An aspartate in a loop of shikimate kinase from Bacilli stood out at this binding site: the starting nanobody met it with both hydrogen bonds and a salt bridge. Elsewhere in the site, a helical proline flanked by tyrosines offered a more hydrophobic surface. All structures and outcomes described here were computed with a structural model, and remain plausible but untested predictions.

Target sequence: MVKVLLTGMSGVGKSTILKQISKSYSHSIDLDYDGWIHMDDMSNDRKMDTNRIINYIQKYNDEDIFFSGTTINQKEIYPYLDFIITLTAPIEIMHERILSRENNSFGKSNHDWEKIKNDKREFEQLIMKSSDFVISTDKIANDIVDEIYNRVGLNNNNL

Starting nanobody (VHH) sequence: EVQLVESGGGVVQPGRSLRLSCAASGFTFIFKTMHWVRQAPGKGLEWIGNIGFDGNTNYNPSLKSLVTISRDDSTNTLYLQMNSLRAEDTAIYYCARSSVLYSIENIRYWGKGTLVTVSS

Here is the predicted structure of the unmutated complex.
């Protein structure tokens, strides 16, 4: 059984890739929803509820599990995962995706977009360096998902 | 891709000590739980022990006094120190990786092994 985190900057397509995976794997969790991530007053930034995530992995330890998300404390869950995969995309593709997405308004204002650009310049290399694989999302979702499955040792059994 | 390469095996006399190495690549070694497992000729797999990301070790109780597991995160290398070797320690020695939430039966990532022969 495999436990995977898909991480990366806002706008790289994490939610789209996870949605495709969810067609074949029932334990596919977008951490941006349903209370998995909280604003932390001390750091003034978003943090994963690591205890909840670890408990979920323990409960379903005999299942394949995929998470998607990016937070300042995400390394706290890394020892409980088999693979950490950074999704990346060219900055222009990220902007296009942010402007066109319907279910998340973050990054549409100039202020938000400048934050995303700054985060890519400063932080993307750090998360890449601590991840097992880096996968570009400048191709179709099925090819990205197939690459993920190959890298983590899964077969796509439902064609 | 994920690679684990054991080394340091060979022929050694009874009563001697031996240190095995496992070079890891293609993943973030510092976050993984690392294991040593052996298989004697015609026998099943025998778990030797592990070392977690935090340096904590766990050992097979029958081997605890004979072995020491360590890791060097700066070189991505796992070590097994074996002391007072006996003929029954003749086996193929494997390194393996997992998360901290592992079942020995479900460990999926293994090296190719290194042969240790204890013979006079």
């Amino acid at each position: 059984m495999v436990k995977v985190l898909l991480t990366g900057m806002s706008g790289v397509g994490k939610s789209t890739i996870l949605k495709q995976i969810s067609k074949s794997y029932s334990h596919s969790i977008d951490l941006d929803y349903d209370g998995w991530i909280h604003m932390d007053d001390m750091s003034n930034d978003r943090k994963m509820d690591t205890n909840r995530i670890i408990n979920y992995i323990q409960k379903y330890n005999d299942e394949d599990i995929f998470f998607s998300g990016t937070t300042i404390n995400q390394k706290e869950i890394y020892p409980y995962l088999d693979f950490i995969i950074t999704l990346t995309a060219p900055i222009e593709i990220m902007h296009e995706r942010i402007l066109s997405r319907e279910n998340n308004s973050f990054g549409k204002s100039n202020h938000d977009w400048e934050k995303i650009k700054n985060d890519k310049r400063e932080f993307e290399q750090l998360i890449m360096k601590s991840s097992d694989f880096v996968i570009s999302t400048d191709k179709i979702a099925n090819d990205i998902v197939d690459e993920i499955y190959n890298r983590v040792g899964l077969n796509n059994n439902n064609l | 891709e994920v690679q684990l390469v054991e080394s340091g095996g060979g022929v050694v006399q009874p009563g001697r000590s031996l240190r095995l190495s496992c070079a890891a690549s293609g993943f973030t070694f510092i976050f993984k739980t690392m294991h040593w497992v052996r298989q004697a000729p015609g026998k099943g797999l025998e778990w030797i022990g592990n070392i977690g990301f935090d340096g904590n070790t766990n050992y097979n109780p029958s081997l605890k006094s004979l072995v020491t597991i360590s890791r060097d995160d700066s070189t991505n290398t796992l070590y097994l120190q074996m002391n007072s070797l006996r003929a029954e320690d003749t086996a193929i020695y494997y390194c393996a990786r997992s998360s901290v939430l592992y079942s020995i039966e479900n460990i999926r990532y293994w090296g190719k092994g290194t042969l240790v022969t204890v013979s006079s």

Residues are numbered sequentially along each chain, not by an antibody scheme. Each mutant was built on, and compared with, the best design so far.

## Mutant 1: position 31

The first mutant had asparagine in place of Phe31, a CDR1 residue whose ring lay against the target's Lys75 and Tyr78. The mutation was predicted to weaken binding and was dropped. No reliable binding pose emerged, probably because a short polar amide could not cover the surface that the ring had covered.

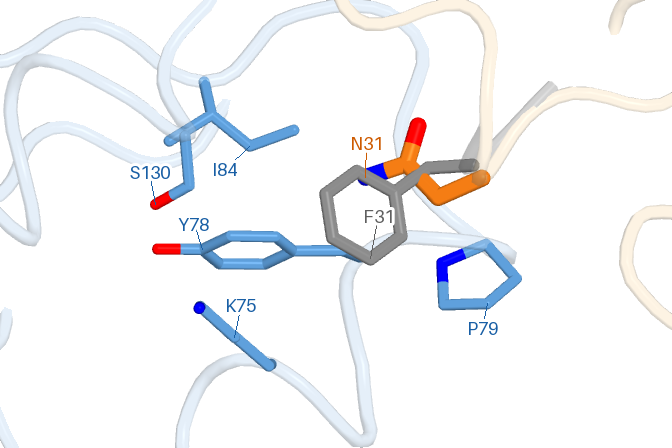
Asparagine (orange) in place of Phe31 (gray), overlaid on the earlier pose, with target residues including Lys75 and Tyr78 in blue. Each close-up shows one of several predicted models, with close polar atoms joined by dashes; the text follows the consensus of the predictions, so the two can differ.

## Mutant 2: positions 53 and 97

Leucine in place of Phe53, in CDR2, came with isoleucine in place of Arg97, in CDR3. The phenylalanine had rested on target Pro79, and the arginine had hydrogen-bonded to the backbone of target Asp82. The calculation disfavored the pair and left its placement uncertain. Isoleucine's side chain cannot donate that bond, though either mutation could have been responsible.

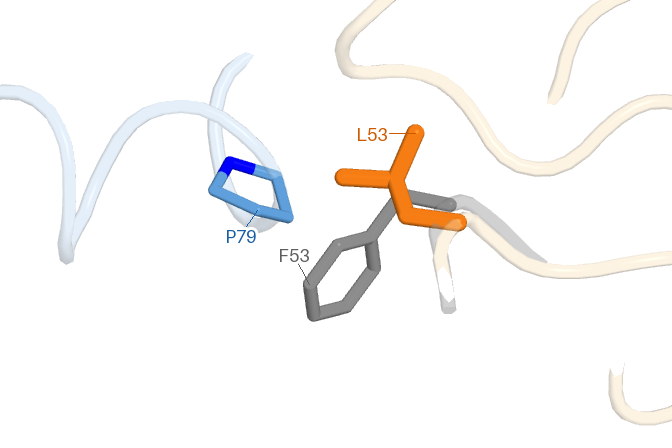
Leucine in place of Phe53, overlaid on the earlier pose beside target Pro79.

## Mutant 3: position 100

This mutant carried serine in place of Val100, which had sat against target Pro79 and Tyr80 while hydrogen-bonding to the proline, backbone to backbone. It was expected to be a weaker binder, and had no well-defined pose. Serine retains the same backbone groups, so the missing hydrophobic packing was the likelier cause.

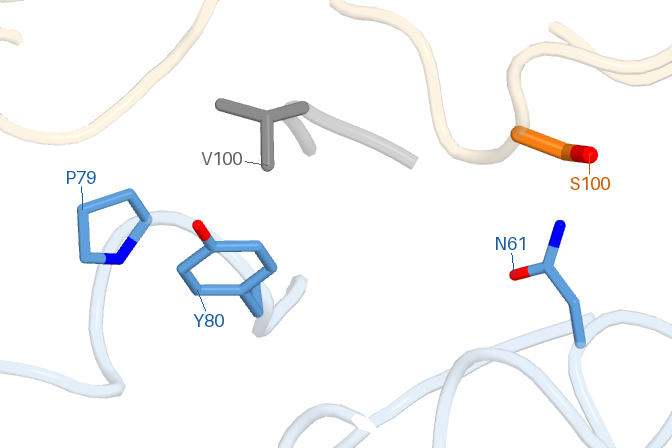
Serine in place of Val100, overlaid on the earlier pose near target Asn61, Pro79 and Tyr80.

## Mutant 4: positions 28 and 101

Alanine in place of Thr28 was paired with tyrosine in place of Leu101. In CDR1, the threonine had touched target Ser130 and Ser131 and hydrogen-bonded to Asp132; in CDR3, the leucine had contacted target Ile57, Gln58 and Tyr80. Favored by the calculation, this became the best design so far.

Ala28 kept only the backbone bond to Asp132, while Tyr101 retained the leucine's partners and also reached target Ile54. The binder's Ser99 gained contact with target Leu81, and its Tyr109 bonded to the backbone of target Arg151. Broader packing may have outweighed the losses, but neither mutation was tested alone.

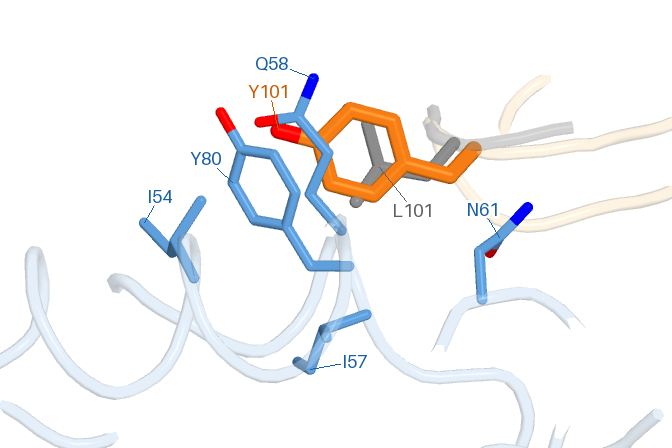
Tyrosine in place of Leu101, with target Ile54, Ile57, Gln58 and Tyr80.

## Mutant 5: positions 99 and 101

CDR3 next received tryptophan in place of Ser99 and methionine in place of Tyr101. The serine had lain against target Tyr80 and Leu81, the tyrosine against Ile54, Ile57, Gln58 and Tyr80. Predicted binding was much weaker, and no dependable complex formed in the model. An indole may have been too large for the serine's space, although losing the tyrosine could also have mattered.

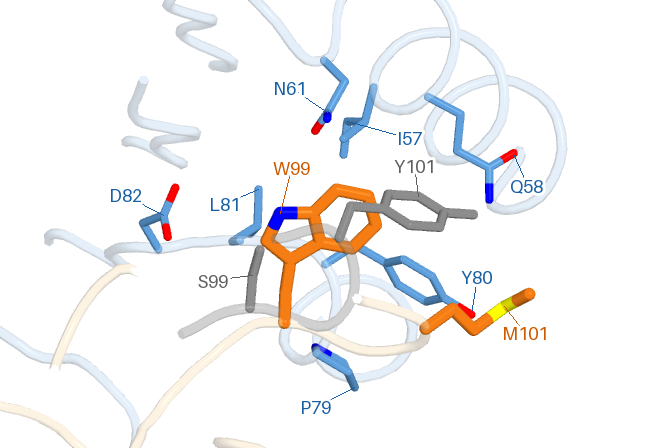
Tryptophan in place of Ser99 and methionine in place of Tyr101, with target Ile57, Gln58, Tyr80 and Leu81.

## Mutant 6: positions 99 and 100

Isoleucine in place of Ser99 and tryptophan in place of Val100 altered neighbors that together covered target Pro79, Tyr80 and Leu81. The calculation strongly disfavored this mutant and could not place it convincingly. The added bulk plausibly kept CDR3 too far away to make its backbone bond with Pro79.

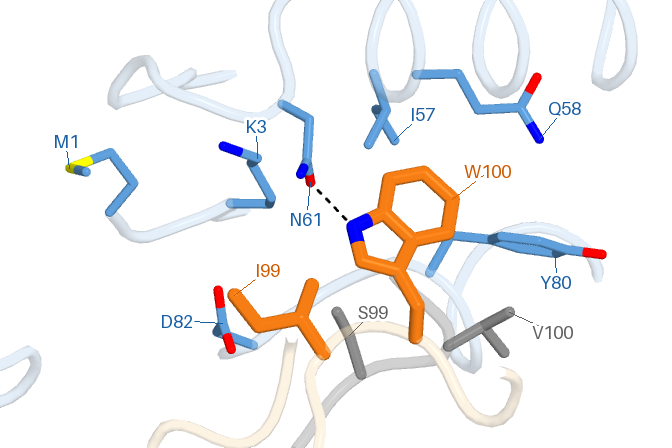
Isoleucine in place of Ser99 and tryptophan in place of Val100, with target residues including Asn61, Tyr80 and Asp82.

## Mutant 7: positions 26 and 100

Here histidine in place of Gly26, a CDR1 residue that grazed target Asp132, accompanied tryptophan in place of Val100, the partner of target Pro79 and Tyr80. The result was expected to be a far weaker binder, again without a settled pose. Sharing Trp100 with the previous mutant made that residue the main suspect, though it was never isolated.

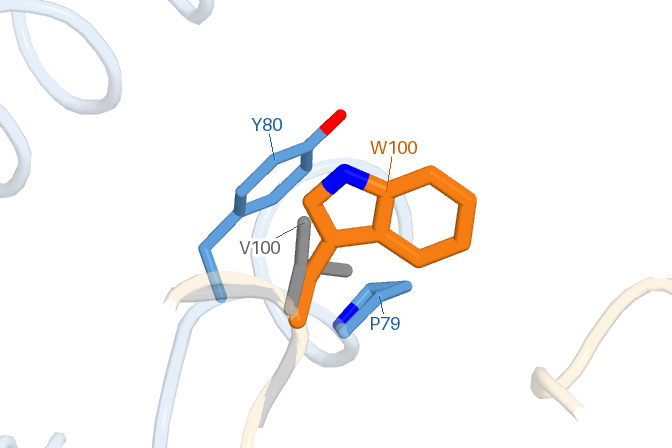
Tryptophan in place of Val100, with target Pro79 and Tyr80.

## Mutant 8: position 99

The sole mutation was threonine in place of Ser99, beside target Tyr80 and Leu81. It was predicted to strengthen binding and was carried forward. Thr99 kept those contacts and added target Asp82. The binder's framework Val2 regained contact with target Phe83, while its Tyr109 lost the bond to target Arg151. The extra methyl group probably filled a small space without sacrificing the hydroxyl.

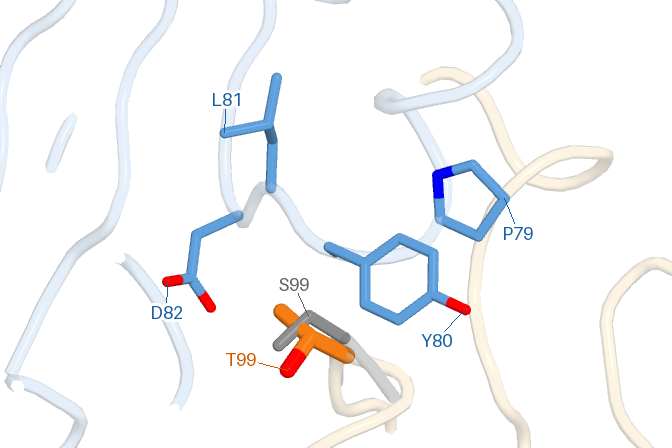
Threonine in place of Ser99, with target Pro79, Tyr80, Leu81 and Asp82.

## Mutant 9: positions 28 and 101

Asparagine in place of Ala28 was combined with leucine in place of Tyr101. The alanine had offered only a backbone bond to target Asp132, and the tyrosine had spanned target Ile54, Ile57, Gln58 and Tyr80. The calculation favored the combination, making it the best design so far.

Asn28 kept the backbone bond and added hydrogen bonds to the backbones of target Lys129 and Ser130. Leu101 no longer reached Ile54. The new polar contacts seemed the likelier source of the gain, but the two effects were not separated.

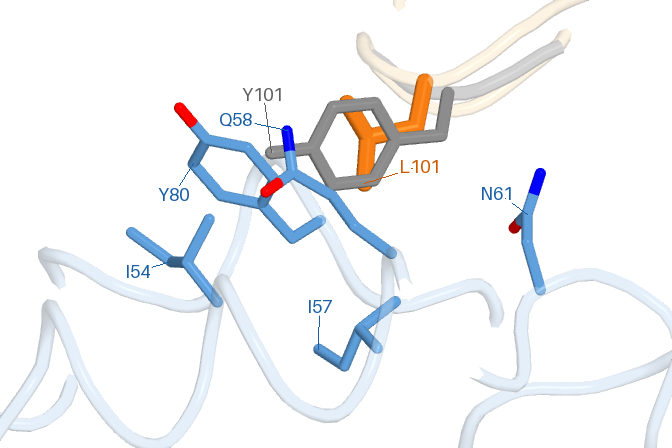
Leucine in place of Tyr101, with target Ile54, Ile57, Gln58 and Tyr80.

## Mutant 10: positions 28 and 53

This mutant put leucine in place of Asn28, which had bonded to target Lys129, Ser130 and Asp132, and arginine in place of Phe53, which had covered target Pro79. Together they were predicted to weaken binding greatly, leaving no trustworthy pose. Removing an amide from polar partners and bringing a charge to a nonpolar ring could each have been costly.

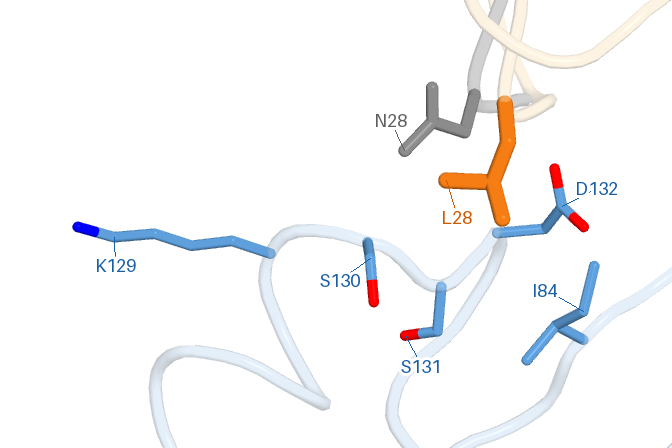
Leucine in place of Asn28, overlaid on the earlier pose near target Lys129, Ser130, Ser131 and Asp132.

## Mutant 11: position 26

Tyrosine in place of Gly26 enlarged a residue that only brushed target Asp132 and Phe133. Predicted binding was essentially unchanged, so glycine stayed. The tyrosine made just a glancing contact with Phe133, suggesting that this position lay at the rim, with room for a ring but little for it to hold.

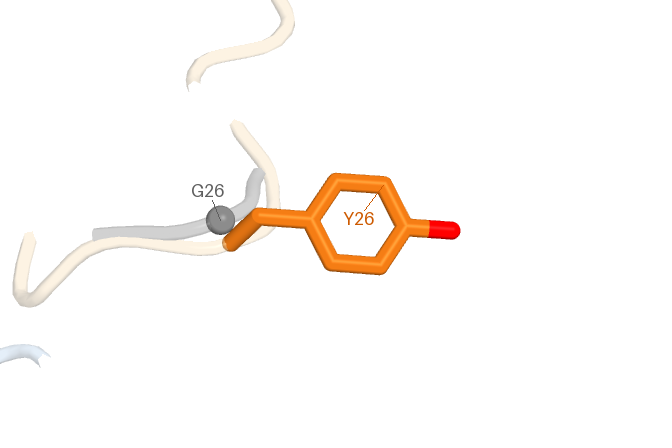
Tyrosine in place of Gly26, with no target residue near enough to be drawn.

## Mutant 12: positions 28 and 31

CDR1 took isoleucine in place of Asn28 and tyrosine in place of Phe31. The asparagine had bonded to target Lys129, Ser130 and Asp132, and the phenylalanine had met target Lys75 and Tyr78. This mutant was expected to be a weaker binder.

Ile28 lay against target Ser130, Ser131 and Asp132, keeping only its backbone hydrogen bond, while Tyr31 touched Tyr78 but not Lys75. Nonpolar contact at position 28 may have been a poor substitute for the amide's bonds.

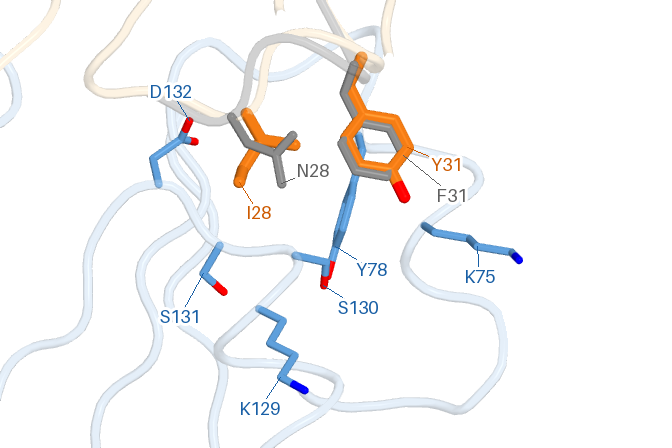
Isoleucine in place of Asn28 and tyrosine in place of Phe31, with target Lys75, Tyr78 and Lys129 through Asp132.

## Mutant 13: positions 31 and 34

Tyrosine in place of Phe31, next to target Lys75 and Tyr78, now came with phenylalanine in place of Met34, a CDR1 residue with no lasting target contact. The pair was favored by the calculation, and both mutations were kept.

Tyr31 held both of the old ring's partners, Phe34 made no consistent contact, and the binder's Asn28 lost its bond to target Ser130. These contacts did not explain the gain. Phe34 might have supported the loop from within, but neither mutation could be credited alone.

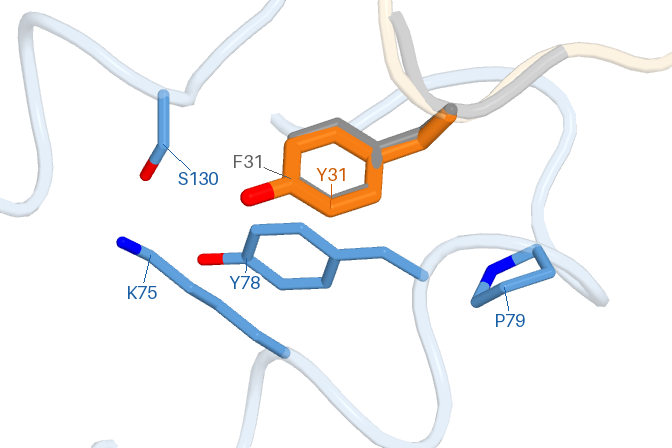
Tyrosine in place of Phe31, with target Lys75, Tyr78, Pro79 and Ser130.

## Mutant 14: positions 28 and 53

Arginine in place of Asn28 and methionine in place of Phe53 changed the residues that engaged, respectively, target Lys129 and Asp132, and target Pro79. The mutations were predicted to weaken binding.

Arg28 touched target Ser130 and Asp132 and kept the backbone bond, but lost the bond to Lys129 and formed no salt bridge. Met53 still met Pro79, while the binder's Tyr31 traded target Lys75 for Ser130. The long arginine may have shifted CDR1, though methionine could have contributed to the loss.

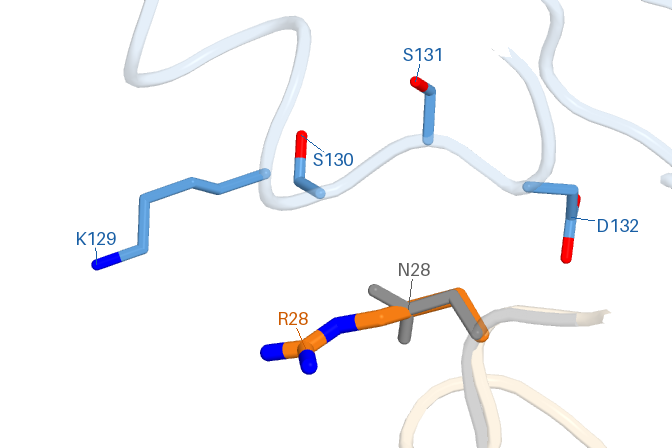
Arginine in place of Asn28, with target Lys129 through Asp132.

## Mutant 15: positions 97 and 101

Histidine in place of Arg97 was joined by serine in place of Leu101. The arginine had bonded to the backbone of target Asp82, and the leucine had leaned on target Gln58 and Tyr80. A much weaker binder was expected, and its orientation was unresolved. Both replacements were shorter, so CDR3 probably lost polar reach and hydrophobic cover together.

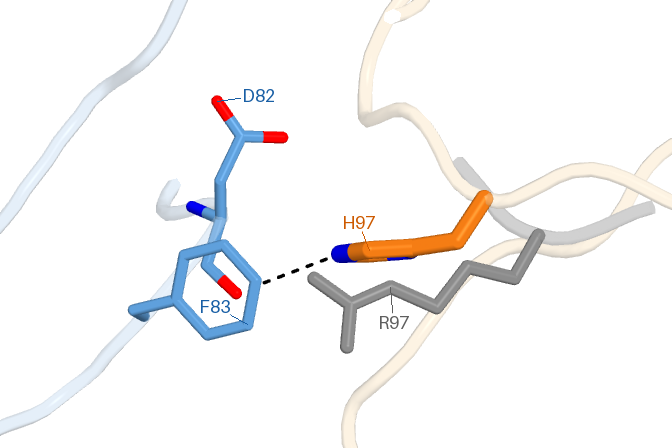
Histidine in place of Arg97, with target Asp82 and Phe83.

## Mutant 16: positions 28 and 109

This mutant had threonine in place of Asn28, the partner of target Lys129 and Asp132, and leucine in place of Tyr109, the CDR3 residue resting on target Phe83. The calculation disfavored it.

Thr28 bonded to the backbone of target Ser131 instead of Lys129 and still held Asp132, but Leu109 found no stable contact. The binder's Leu101 gained a backbone bond to target Asn61, and its Tyr31 lost target Lys75. Losing the aromatic pairing with Phe83 was one plausible cause.

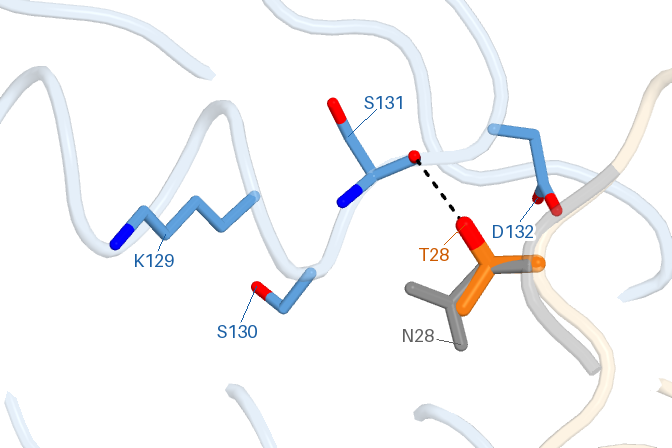
Threonine in place of Asn28, with target Lys129 through Asp132.

## Mutant 17: positions 97 and 100

Isoleucine in place of Arg97 and glutamate in place of Val100 altered CDR3's links to the target's Asp82 backbone and to its Pro79 and Tyr80. They were predicted to weaken binding sharply, and no credible pose was found. As mutants 2 and 3 had suggested, removing the hydrogen-bond donor and making position 100 polar may both have hurt.

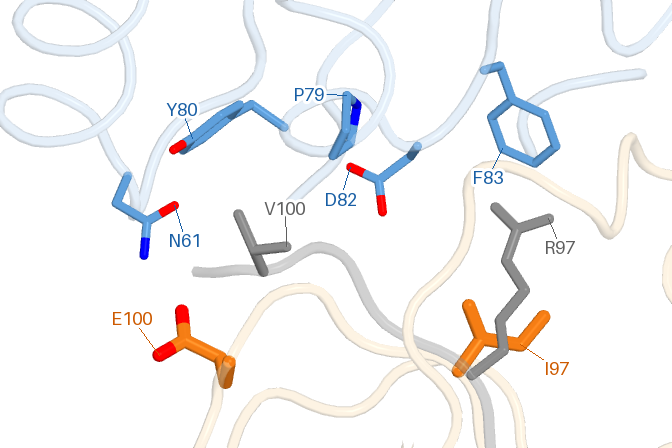
Isoleucine in place of Arg97 and glutamate in place of Val100, overlaid on the earlier pose near target Pro79, Tyr80 and Asp82.

## Mutant 18: positions 28 and 32

Threonine in place of Asn28, which had bonded to target Lys129 and Asp132, came with arginine in place of Lys32, CDR1's salt-bridge partner for that aspartate. The pair was strongly disfavored by the calculation.

Arg32 kept the salt bridge, touched target Asp82 and bonded to the backbones of target Tyr78, Leu81 and Asp82. Thr28 swapped Lys129 for target Ser131 and retained only its backbone bond with Asp132, while the binder's Tyr31 lost target Lys75. The contacts did not account for so large a drop, a reminder that added hydrogen bonds need not improve predicted binding.

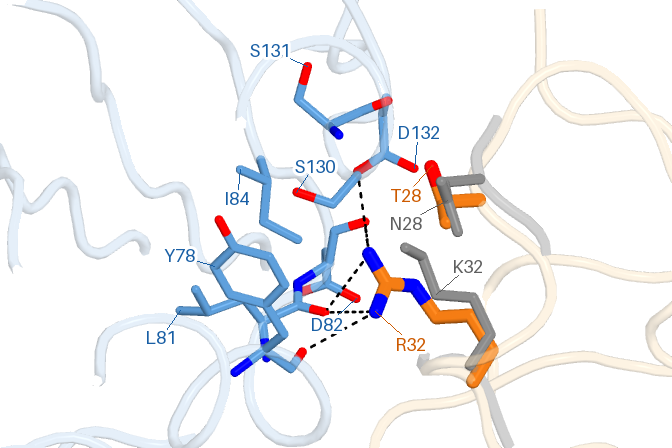
Threonine in place of Asn28 and arginine in place of Lys32, with target Tyr78, Leu81, Asp82, Ser131 and Asp132.

## The design and its target

The best design overall was mutant 13, which was expected to be a far stronger binder than the start. It carried asparagine in place of Thr28, tyrosine in place of Phe31, phenylalanine in place of Met34 and threonine in place of Ser99.

Final sequence: EVQLVESGGGVVQPGRSLRLSCAASGFNFIYKTFHWVRQAPGKGLEWIGNIGFDGNTNYNPSLKSLVTISRDDSTNTLYLQMNSLRAEDTAIYYCARSTVLYSIENIRYWGKGTLVTVSS

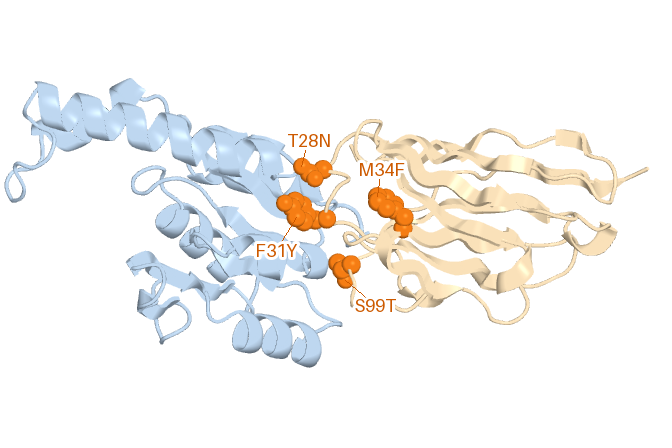
The whole final complex, with the target pale blue, the binder pale orange and the side chains that differ from the start as orange spheres.

In CDR1, the predictions favored polar partners around target Asp132: asparagine at binder position 28 to reach the neighboring backbone, and lysine at 32 for the salt bridge. They also favored an aromatic ring at 31 against target Lys75 and Tyr78, with tyrosine doing best alongside Phe34.

Along the target stretch from Pro79 to Phe83, they favored a close fit: compact threonine at binder position 99, small hydrophobic valine at 100, and leucine or tyrosine at 101. The best design also retained Phe53 on target Pro79, Arg97 bonded to the backbone of target Asp82, and Tyr109 on target Phe83, although these were changed only in paired mutations. The contacts of binder Val2 with target Phe83 and binder Arg108 with target Gly153 were never probed.

The predictions argued against small polar residues at binder positions 31 and 100. With less certainty, because the mutations came in pairs, they also argued against tryptophan at 99 or 100, a charge at 53 or 100, and large side chains in place of the amide at 28.